Designing a nanobody against Cas2

An arginine stands on one helix of the bacterial CRISPR-associated endoribonuclease Cas2, placing a positive charge beside a tyrosine and a valine. That patch and the nearby strands were the site for a 120-residue nanobody. Nothing here was assayed: every structure and every effect on binding is a model's prediction.

Target sequence: MPRSEHAFSGYKVVWLFAMFDLPVDDRAAKRNYVRFRNLLLDNGFSQMQYSVYARCCDSEQTADAHRDKIVRKLPRDGHVRLLMVTDRQFGKMEVYHGKTRAAPEPQPQQLQLF

Starting nanobody: QVQLQESGGGLVQAGGSLRLSCAASGSLRDFALNGWYRQAPGKQRELLASINGVGQTNYADSVKDRFTISRDNAKNTVYLQINSLKPEDTAVYYCNSKRLLFPNYEEDYWGQGTQVTVSS

A model of the two together, with the target as the first chain:
């Protein structure tokens, strides 16, 4: 069944995720990290958690345009993953707040290390 | 430097409702998390509700069915709707914004608080 994504883009809100793992081990690496973060924010992405950003898009075409902008300015080091999901799939996302583990030092956001 | 200003507190009868507002001097899009806390005299400050940049929310069990957090990026304002108020909800209510810049790096910004007093 050669159904394409075209029917998808004609009707539904989509979310474009940018998930990245970039170095922060020196001042230049931190500057590059911030530059990429600011690129995402300037393109209407919002932060979900450390290094995970998403943009709500009114169509697949809009999401593709933002994907293309990000791809043209990818950082030289590290990894960037781009993923588009439907609003329905986004709404099914499960969020857990450390309920399944007793780790004392997860990400600082979760541990509230002040 | 971002400044946060709470408003909407006051005196209210038990069973009543208030809508708290937290106006930010800068763009809310810079923040991964926005939250509401409260502190009663002699007690530790407690997290009541939080919302991230994509609108996902989290609530303390004690307020889960009565409180609703929301944000309006166009107005740079975070709201807390507080319903079915009880005398034990009496406290100073604070908003907080967290900028999560690098892994293991966060910046916290706090407002000065707004008093909520619930009479029986």
């Amino acid at each position: 069944m050669p159904r394409s994504e075209h029917a998808f883009s004609g009707y539904k809100v989509v979310w474009l995720f940018a998930m990245f793992d970039l170095p922060v081990d020196d001042r230049a690496a931190k500057r590059n990290y911030v530059r990429f973060r600011n690129l995402l924010l300037d393109n209407g992405f919002s932060q979900m958690q450390y290094s995970v950003y998403a943009r709500c898009c009114d169509s697949e075409q809009t999401a593709d345009a933002h994907r293309d902008k990000i791809v043209r300015k990818l950082p030289r080091d590290g990894h960037v993953r781009l993923l588009m999901v439907t609003d329905r799939q986004f709404g099914k996302m499960e969020v857990y707040h450390g309920k399944t583990r007793a780790a004392p030092e997860p990400q600082p956001q979760q541990l509230q290390l002040f | 430097q971002v400044q946060l200003q709470e408003s909407g507190g006051g005196l209210v009868q038990a069973g009543g409702s208030l809508r708290l507002s937290c106006a930010a001097s800068g763009s809310l899009r810079d923040f991964a998390l926005n939250g509401w806390y409260r502190q009663a005299p002699g007690k530790q400050r407690e997290l009541l509700a939080s919302i991230n940049g994509v609108g996902q929310t989290n609530y303390a069990d004690s307020v889960k069915d009565r409180f609703t957090i929301s944000r309006d990026n166009a107005k740079n304002t975070v709201y807390l709707q507080i319903n079915s108020l009880k005398p034990e909800d009496t406290a100073v209510y604070y908003c907080n914004s967290k900028r999560l810049l690098f892994p293991n790096y966060e910046e916290d910004y706090w407002g000065q608080g707004t008093q909520v007093t619930v009479s029986s």

Numbering runs sequentially along each chain, without an antibody scheme. The arginine is target R37, and at the start the binder's R99 lay close to it. From L100 to Y105, the binder's CDR3 loop met this helix and target Y50, while in CDR2, G53 hydrogen-bonded to a target strand and V54 nestled among target W15, S46, M48 and F90. A script made each set of replacements on the best design so far, the incumbent.

The first design made N58->S and N104->G, and the modeled complex suggested tighter binding than at the start. In CDR2, N58 had hydrogen-bonded to target H97, which the shorter serine only grazed. Binder position 104 merely brushed target Y50 either way, but the pose shifted and neighboring P103 settled against that tyrosine. Glycine may have let CDR3 turn more easily, though neither replacement was tried alone. This became the incumbent.

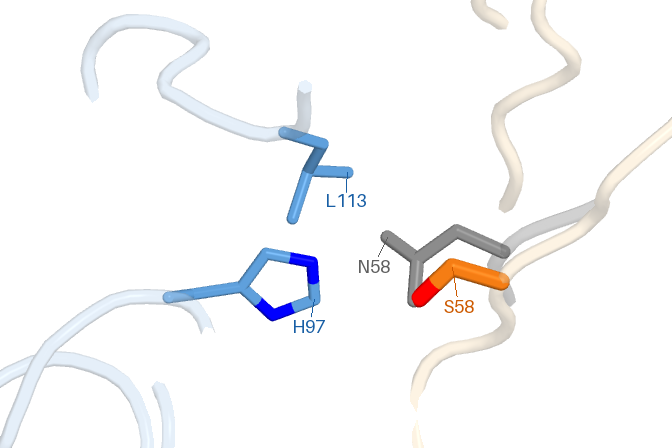
N58->S, with the old side chain in gray, the new one in orange, and target H97 and L113 in blue. These views use one predicted model apiece and draw its polar contacts as dashes; a bond that most other predictions lack is treated as absent in the text.

Predicted binding after L101->P and E106->Q was stronger. L101 had rested on target V34 and R37, which proline only skimmed, and binder position 106 stayed at the edge of target Y50. The binder's F102 also lost its packing against target V24 and V34, so the contacts do not explain the gain. Proline may have stiffened the loop in a useful shape. Both replacements were carried forward.

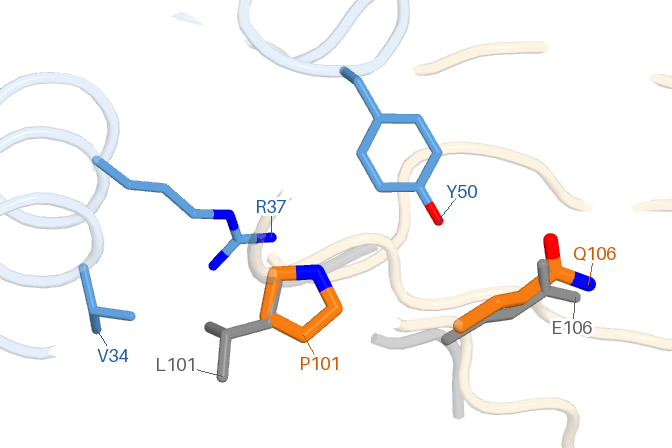
L101->P and E106->Q, with target V34, R37 and Y50.

For L100->G with F102->Y, the affinity prediction was a decline from the incumbent. L100 had leaned on target Y50 and made a backbone hydrogen bond to target Q47, and glycine held neither contact firmly. Tyrosine lay against target K30 and Y33 as phenylalanine had. Losing the leucine's support plausibly outweighed new contacts between binder R29 and target L41. The incumbent stayed.

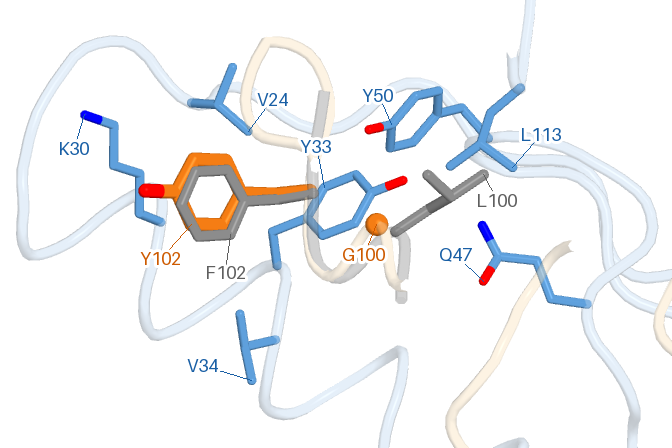
F102->Y and L100->G, with target K30, Y33, Q47 and Y50.

The next design tried R99->D with F102->Y, and binding dropped, per the model. R99 by now had no steady partner, whereas aspartate formed a salt bridge with target R37. Tyrosine again kept the ring's contacts with target K30 and Y33. The pose moved, but nothing in these contacts accounts for the loss: an attractive charge pair did not guarantee a better design. The pair was set aside.

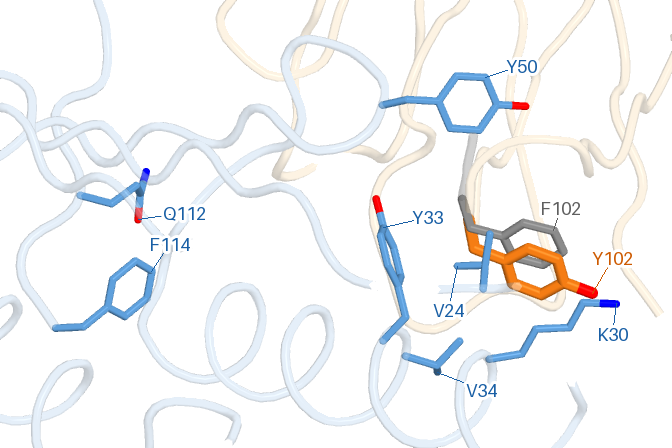
F102->Y, with target V24, K30, Y33 and V34.

With F31->I, T57->V, R99->D and F102->Y together, the binder's engagement with the target was predicted to be enhanced. D99 again paired with target R37, and Y102 now reached target V34 as well as K30 and Y33. Binder R29 gained packing against target L41, and binder N52 a hydrogen bond to the backbone of target M48.

Only F31->I in CDR1 and T57->V in CDR2 separated this design from the previous one, yet neither position touched the target steadily, before or after. One or both presumably acted indirectly, perhaps by changing how the loops sat. All four replacements entered the incumbent.

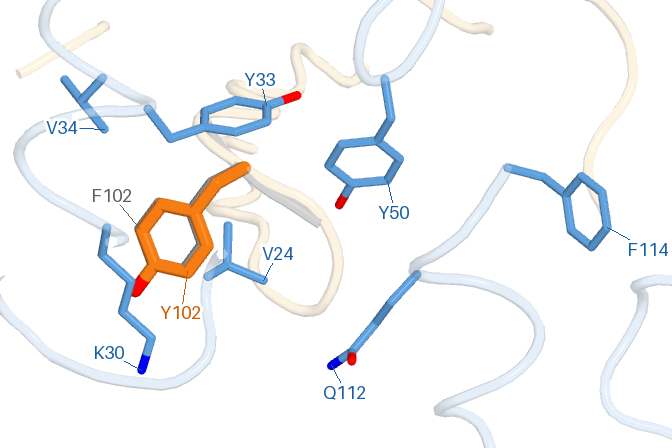
F102->Y, with target K30, Y33, V34 and Y50.

The binder with R29->W and P103->W was expected to bind far less avidly than the incumbent. R29 had formed a salt bridge with target D42, hydrogen-bonded to N38 and lain against L41, while P103 had fitted against target Y33 and Y50. The variant could not be placed reliably, so its contacts are unknown. Losing the charge or crowding the proline's spot could each have hurt, and neither replacement was kept.

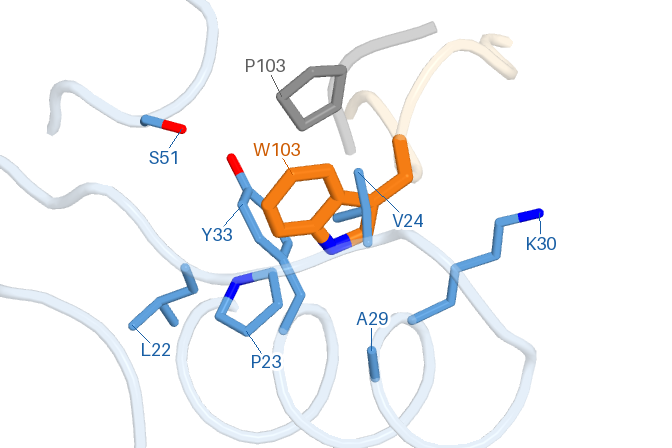
P103->W laid onto the earlier design's pose, with target V24, K30, Y33 and S51.

For N52->S with S58->I, the modeled complex suggested looser binding. Isoleucine found a hydrophobic partner in target V95, where serine had only grazed H97. But S52 lost the asparagine's packing and hydrogen bond with target M48, and the backbone bond between binder G53 and target Q47 went too. The new nonpolar contact apparently did not repay a weaker hold on the strand, and the incumbent stood.

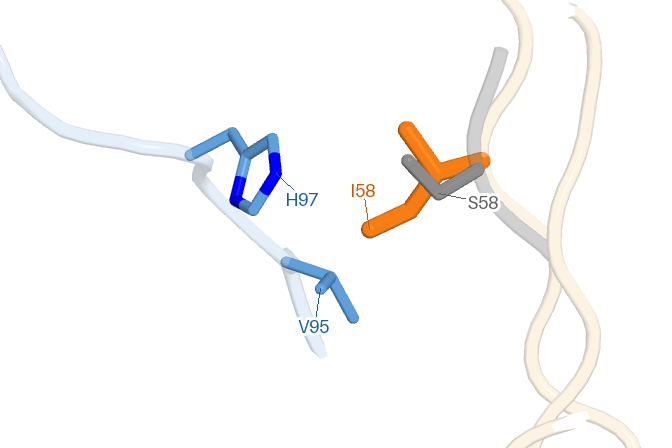
S58->I, with target V95 and H97.

Computed binding after L33->F, S58->V, Y102->F and P103->L was much weaker. In the incumbent, L33 and S58 had little or no contact, while Y102 and P103 both pressed on target Y33. No trustworthy pose emerged, and the design was dropped. The same had happened when P103 was last replaced, which hints that its compact ring mattered, although other replacements came along both times.

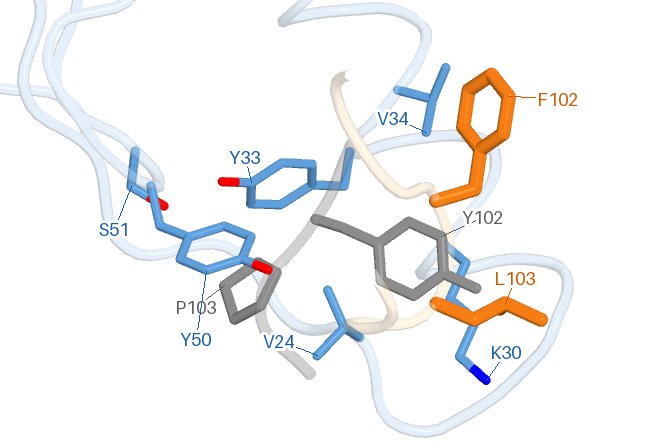
Y102->F and P103->L laid onto the earlier design's pose, with target K30, Y33, V34 and Y50.

With Q56->V, S58->V, D99->Q and D108->F, predicted affinity fell far below the incumbent's. V56 settled on target V95 in place of glutamine's light touches around M48 and F90, while binder positions 58 and 108 stayed marginal or out of contact. Neutral Q99 lost the salt bridge to target R37. That may have contributed, though binder D30 formed its own bridge to the arginine. None of these was retained.

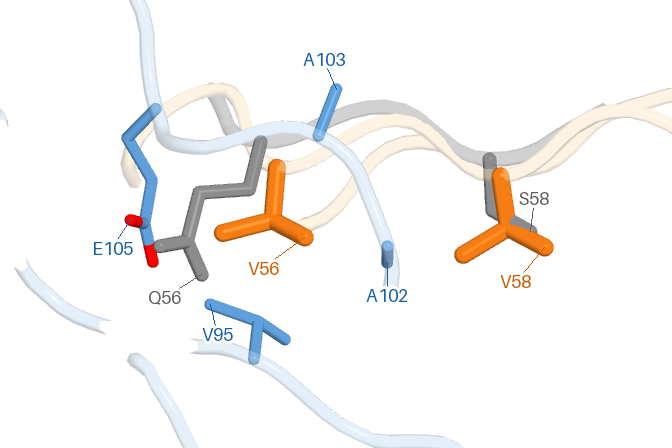
Q56->V and S58->V, with the old binder laid onto the new pose beside target V95, A102, A103 and E105.

Another design tried L100->D and Y102->M; binding dropped sharply, per the model. Aspartate still lay against target Y50, but the backbone bond to target Q47 disappeared, as did the one from binder Y105 to target Y50. Methionine kept target K30 and Y33 but let go of V34. A charge beside an aromatic ring is probably a poor substitute for leucine. Despite extra packing by binder Q56 and P103, the design was discarded.

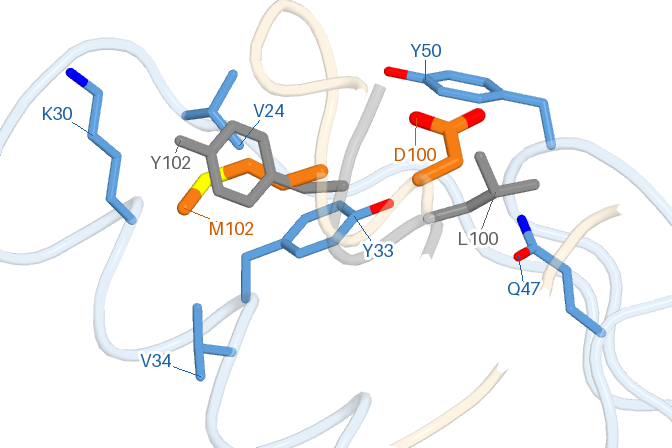
Y102->M and L100->D, with target K30, Y33, V34, Q47 and Y50.

When the binder took on L33->I and L100->W, its predicted engagement was severely impaired. Binder position 33 made no steady contact in either form. Tryptophan still met target Y50, but the same backbone bonds to target Q47 and Y50 were lost, and binder R29 slipped off target L41. The bulky ring may have displaced the loop, even as binder P103 gained target V24. The incumbent remained.

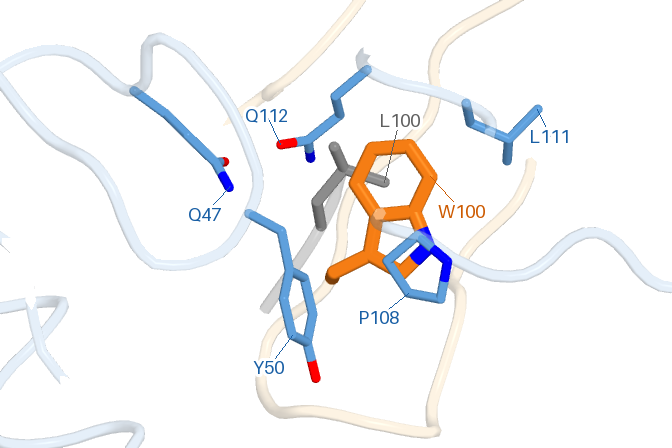
L100->W, with target Q47, Y50, P108, L111 and Q112.

The binder with Q56->W and P101->Y was expected to bind much less avidly. Tryptophan rested on target V95, which glutamine had only brushed, and tyrosine, like proline, scarcely met the target helix. New hydrogen bonds even appeared, from binder L100 to target R37 and from binder Q106 to target Y50. The contacts leave this result unexplained, though losing proline's rigidity is one possibility. Neither replacement was adopted.

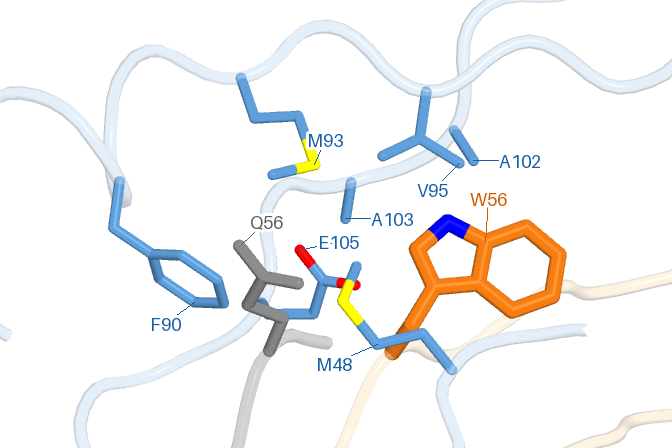
Q56->W, with target M48, F90, M93 and V95.

For Q56->L, K98->L, Q106->N and D108->Q, the modeled complex suggested far looser binding. The leucines gave up faint contacts, Q56's around target M48 and K98's with target Q112. N106 remained peripheral, and binder position 108 still had no steady partner. Such small contact changes explain little; removing charges at the base of CDR3 might have altered its shape. The incumbent was unchanged.

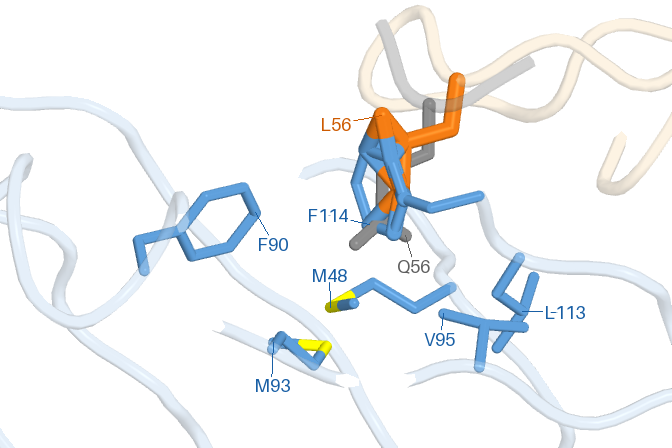
Q56->L, with target M48, F90, M93 and V95.

Predicted binding after L100->Y and G104->Y was much weaker. Y100 preserved the backbone bond to target Q47 and lay against both Q47 and Y50, so a broken bond there cannot explain every setback involving this position. Y104 only skimmed target Y50, as glycine had, and binder Y102 lost target V34. Added bulk or lost glycine flexibility may have strained the loop. This design was also left behind.

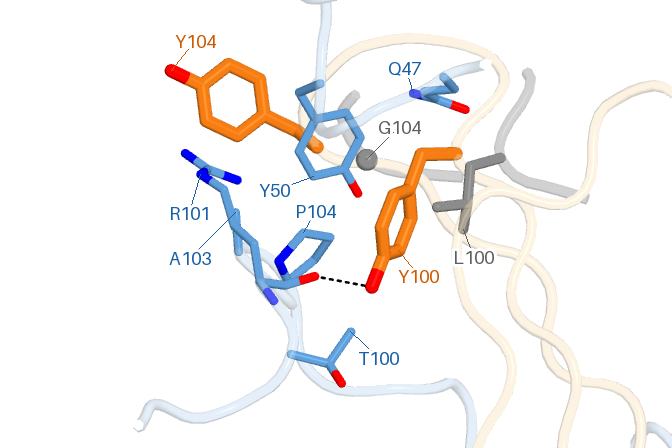
L100->Y and G104->Y, with target Q47, Y50, T100 and R101.

For R29->S with Y105->F, the affinity prediction was a steep decline. Short, neutral serine kept none of the arginine's contacts with target N38, L41 and D42. F105 lay against target V24 and lost the bond to target Y50; since that bond came from the backbone, the loop had probably moved. Binder D30 also lost its bond to target R37, and binder V54 its hold on target F90. Neither replacement was kept.

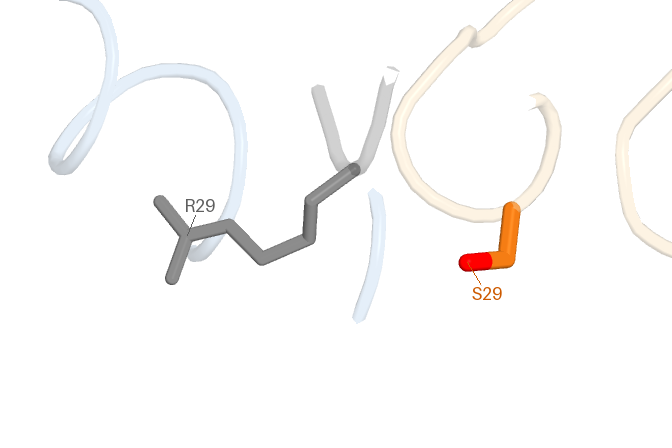
R29->S, with the old binder laid onto the new pose and no target residue near enough to draw.

A further design tried N52->H and Y59->K, and modeled binding fell sharply. Binder position 59 had no steady contact before or after. Histidine only grazed target M48, losing the asparagine's hydrogen bond, and binder G53 again lost its backbone pairing with target Q47. Smaller serine and larger histidine had accompanied the same damage, suggesting that asparagine's reach and amide suited this strand. The incumbent held.

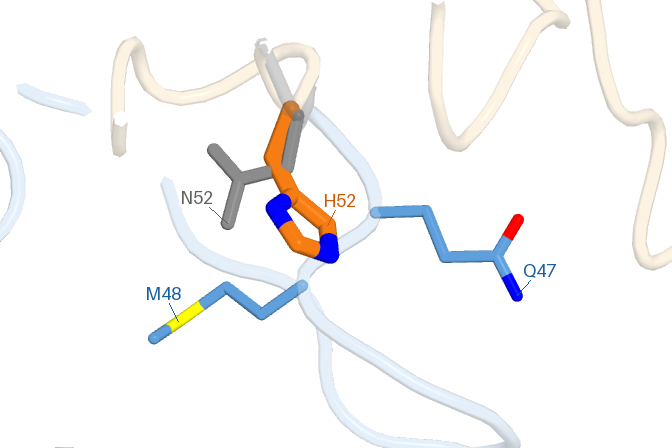
N52->H, with the old binder laid onto the new pose beside target Q47 and M48.

The best design overall was the fifth, carrying F31->I, T57->V, N58->S, R99->D, L101->P, F102->Y, N104->G and E106->Q. It was predicted to bind far better than the start, with a confidently modeled interface.

Final nanobody: QVQLQESGGGLVQAGGSLRLSCAASGSLRDIALNGWYRQAPGKQRELLASINGVGQVSYADSVKDRFTISRDNAKNTVYLQINSLKPEDTAVYYCNSKDLPYPGYQEDYWGQGTQVTVSS

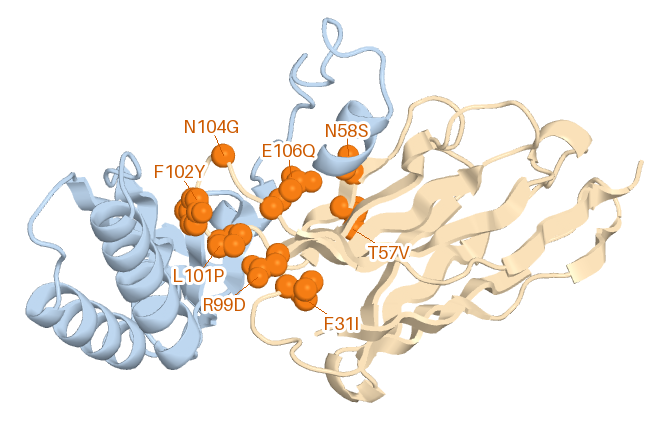
The whole final complex, with the target in pale blue, the binder in pale orange and side chains that differ from the start as orange spheres.

Along the target's helix, the predictions favor complementary charges: arginine at binder position 29 for target N38, L41 and D42, and aspartate at 99 for target R37, though that salt bridge was not enough by itself. They favor an aromatic ring at binder position 102 against target K30, Y33 and V34, and compact proline at 103 against target Y33 and Y50. Along the strand, they favor asparagine at binder position 52 for target M48, glycine at 53 for S46 and Q47, and valine at 54 for the hydrophobic patch around W15 and F90. Leucine at binder position 100 links target Q47 and Y50, supported by binder A32 and the backbone bonds of D30 and Y105.

The predictions disfavor designs that replace the binder's R29, N52, L100 or P103, put large rings at 101 or 104, or make position 56 hydrophobic. Because replacements always came in groups, these are tendencies rather than verdicts on single residues. Most broadly, they favor keeping the backbone hydrogen bonds to target Q47 and Y50, since new packing elsewhere never rescued a design that lost them.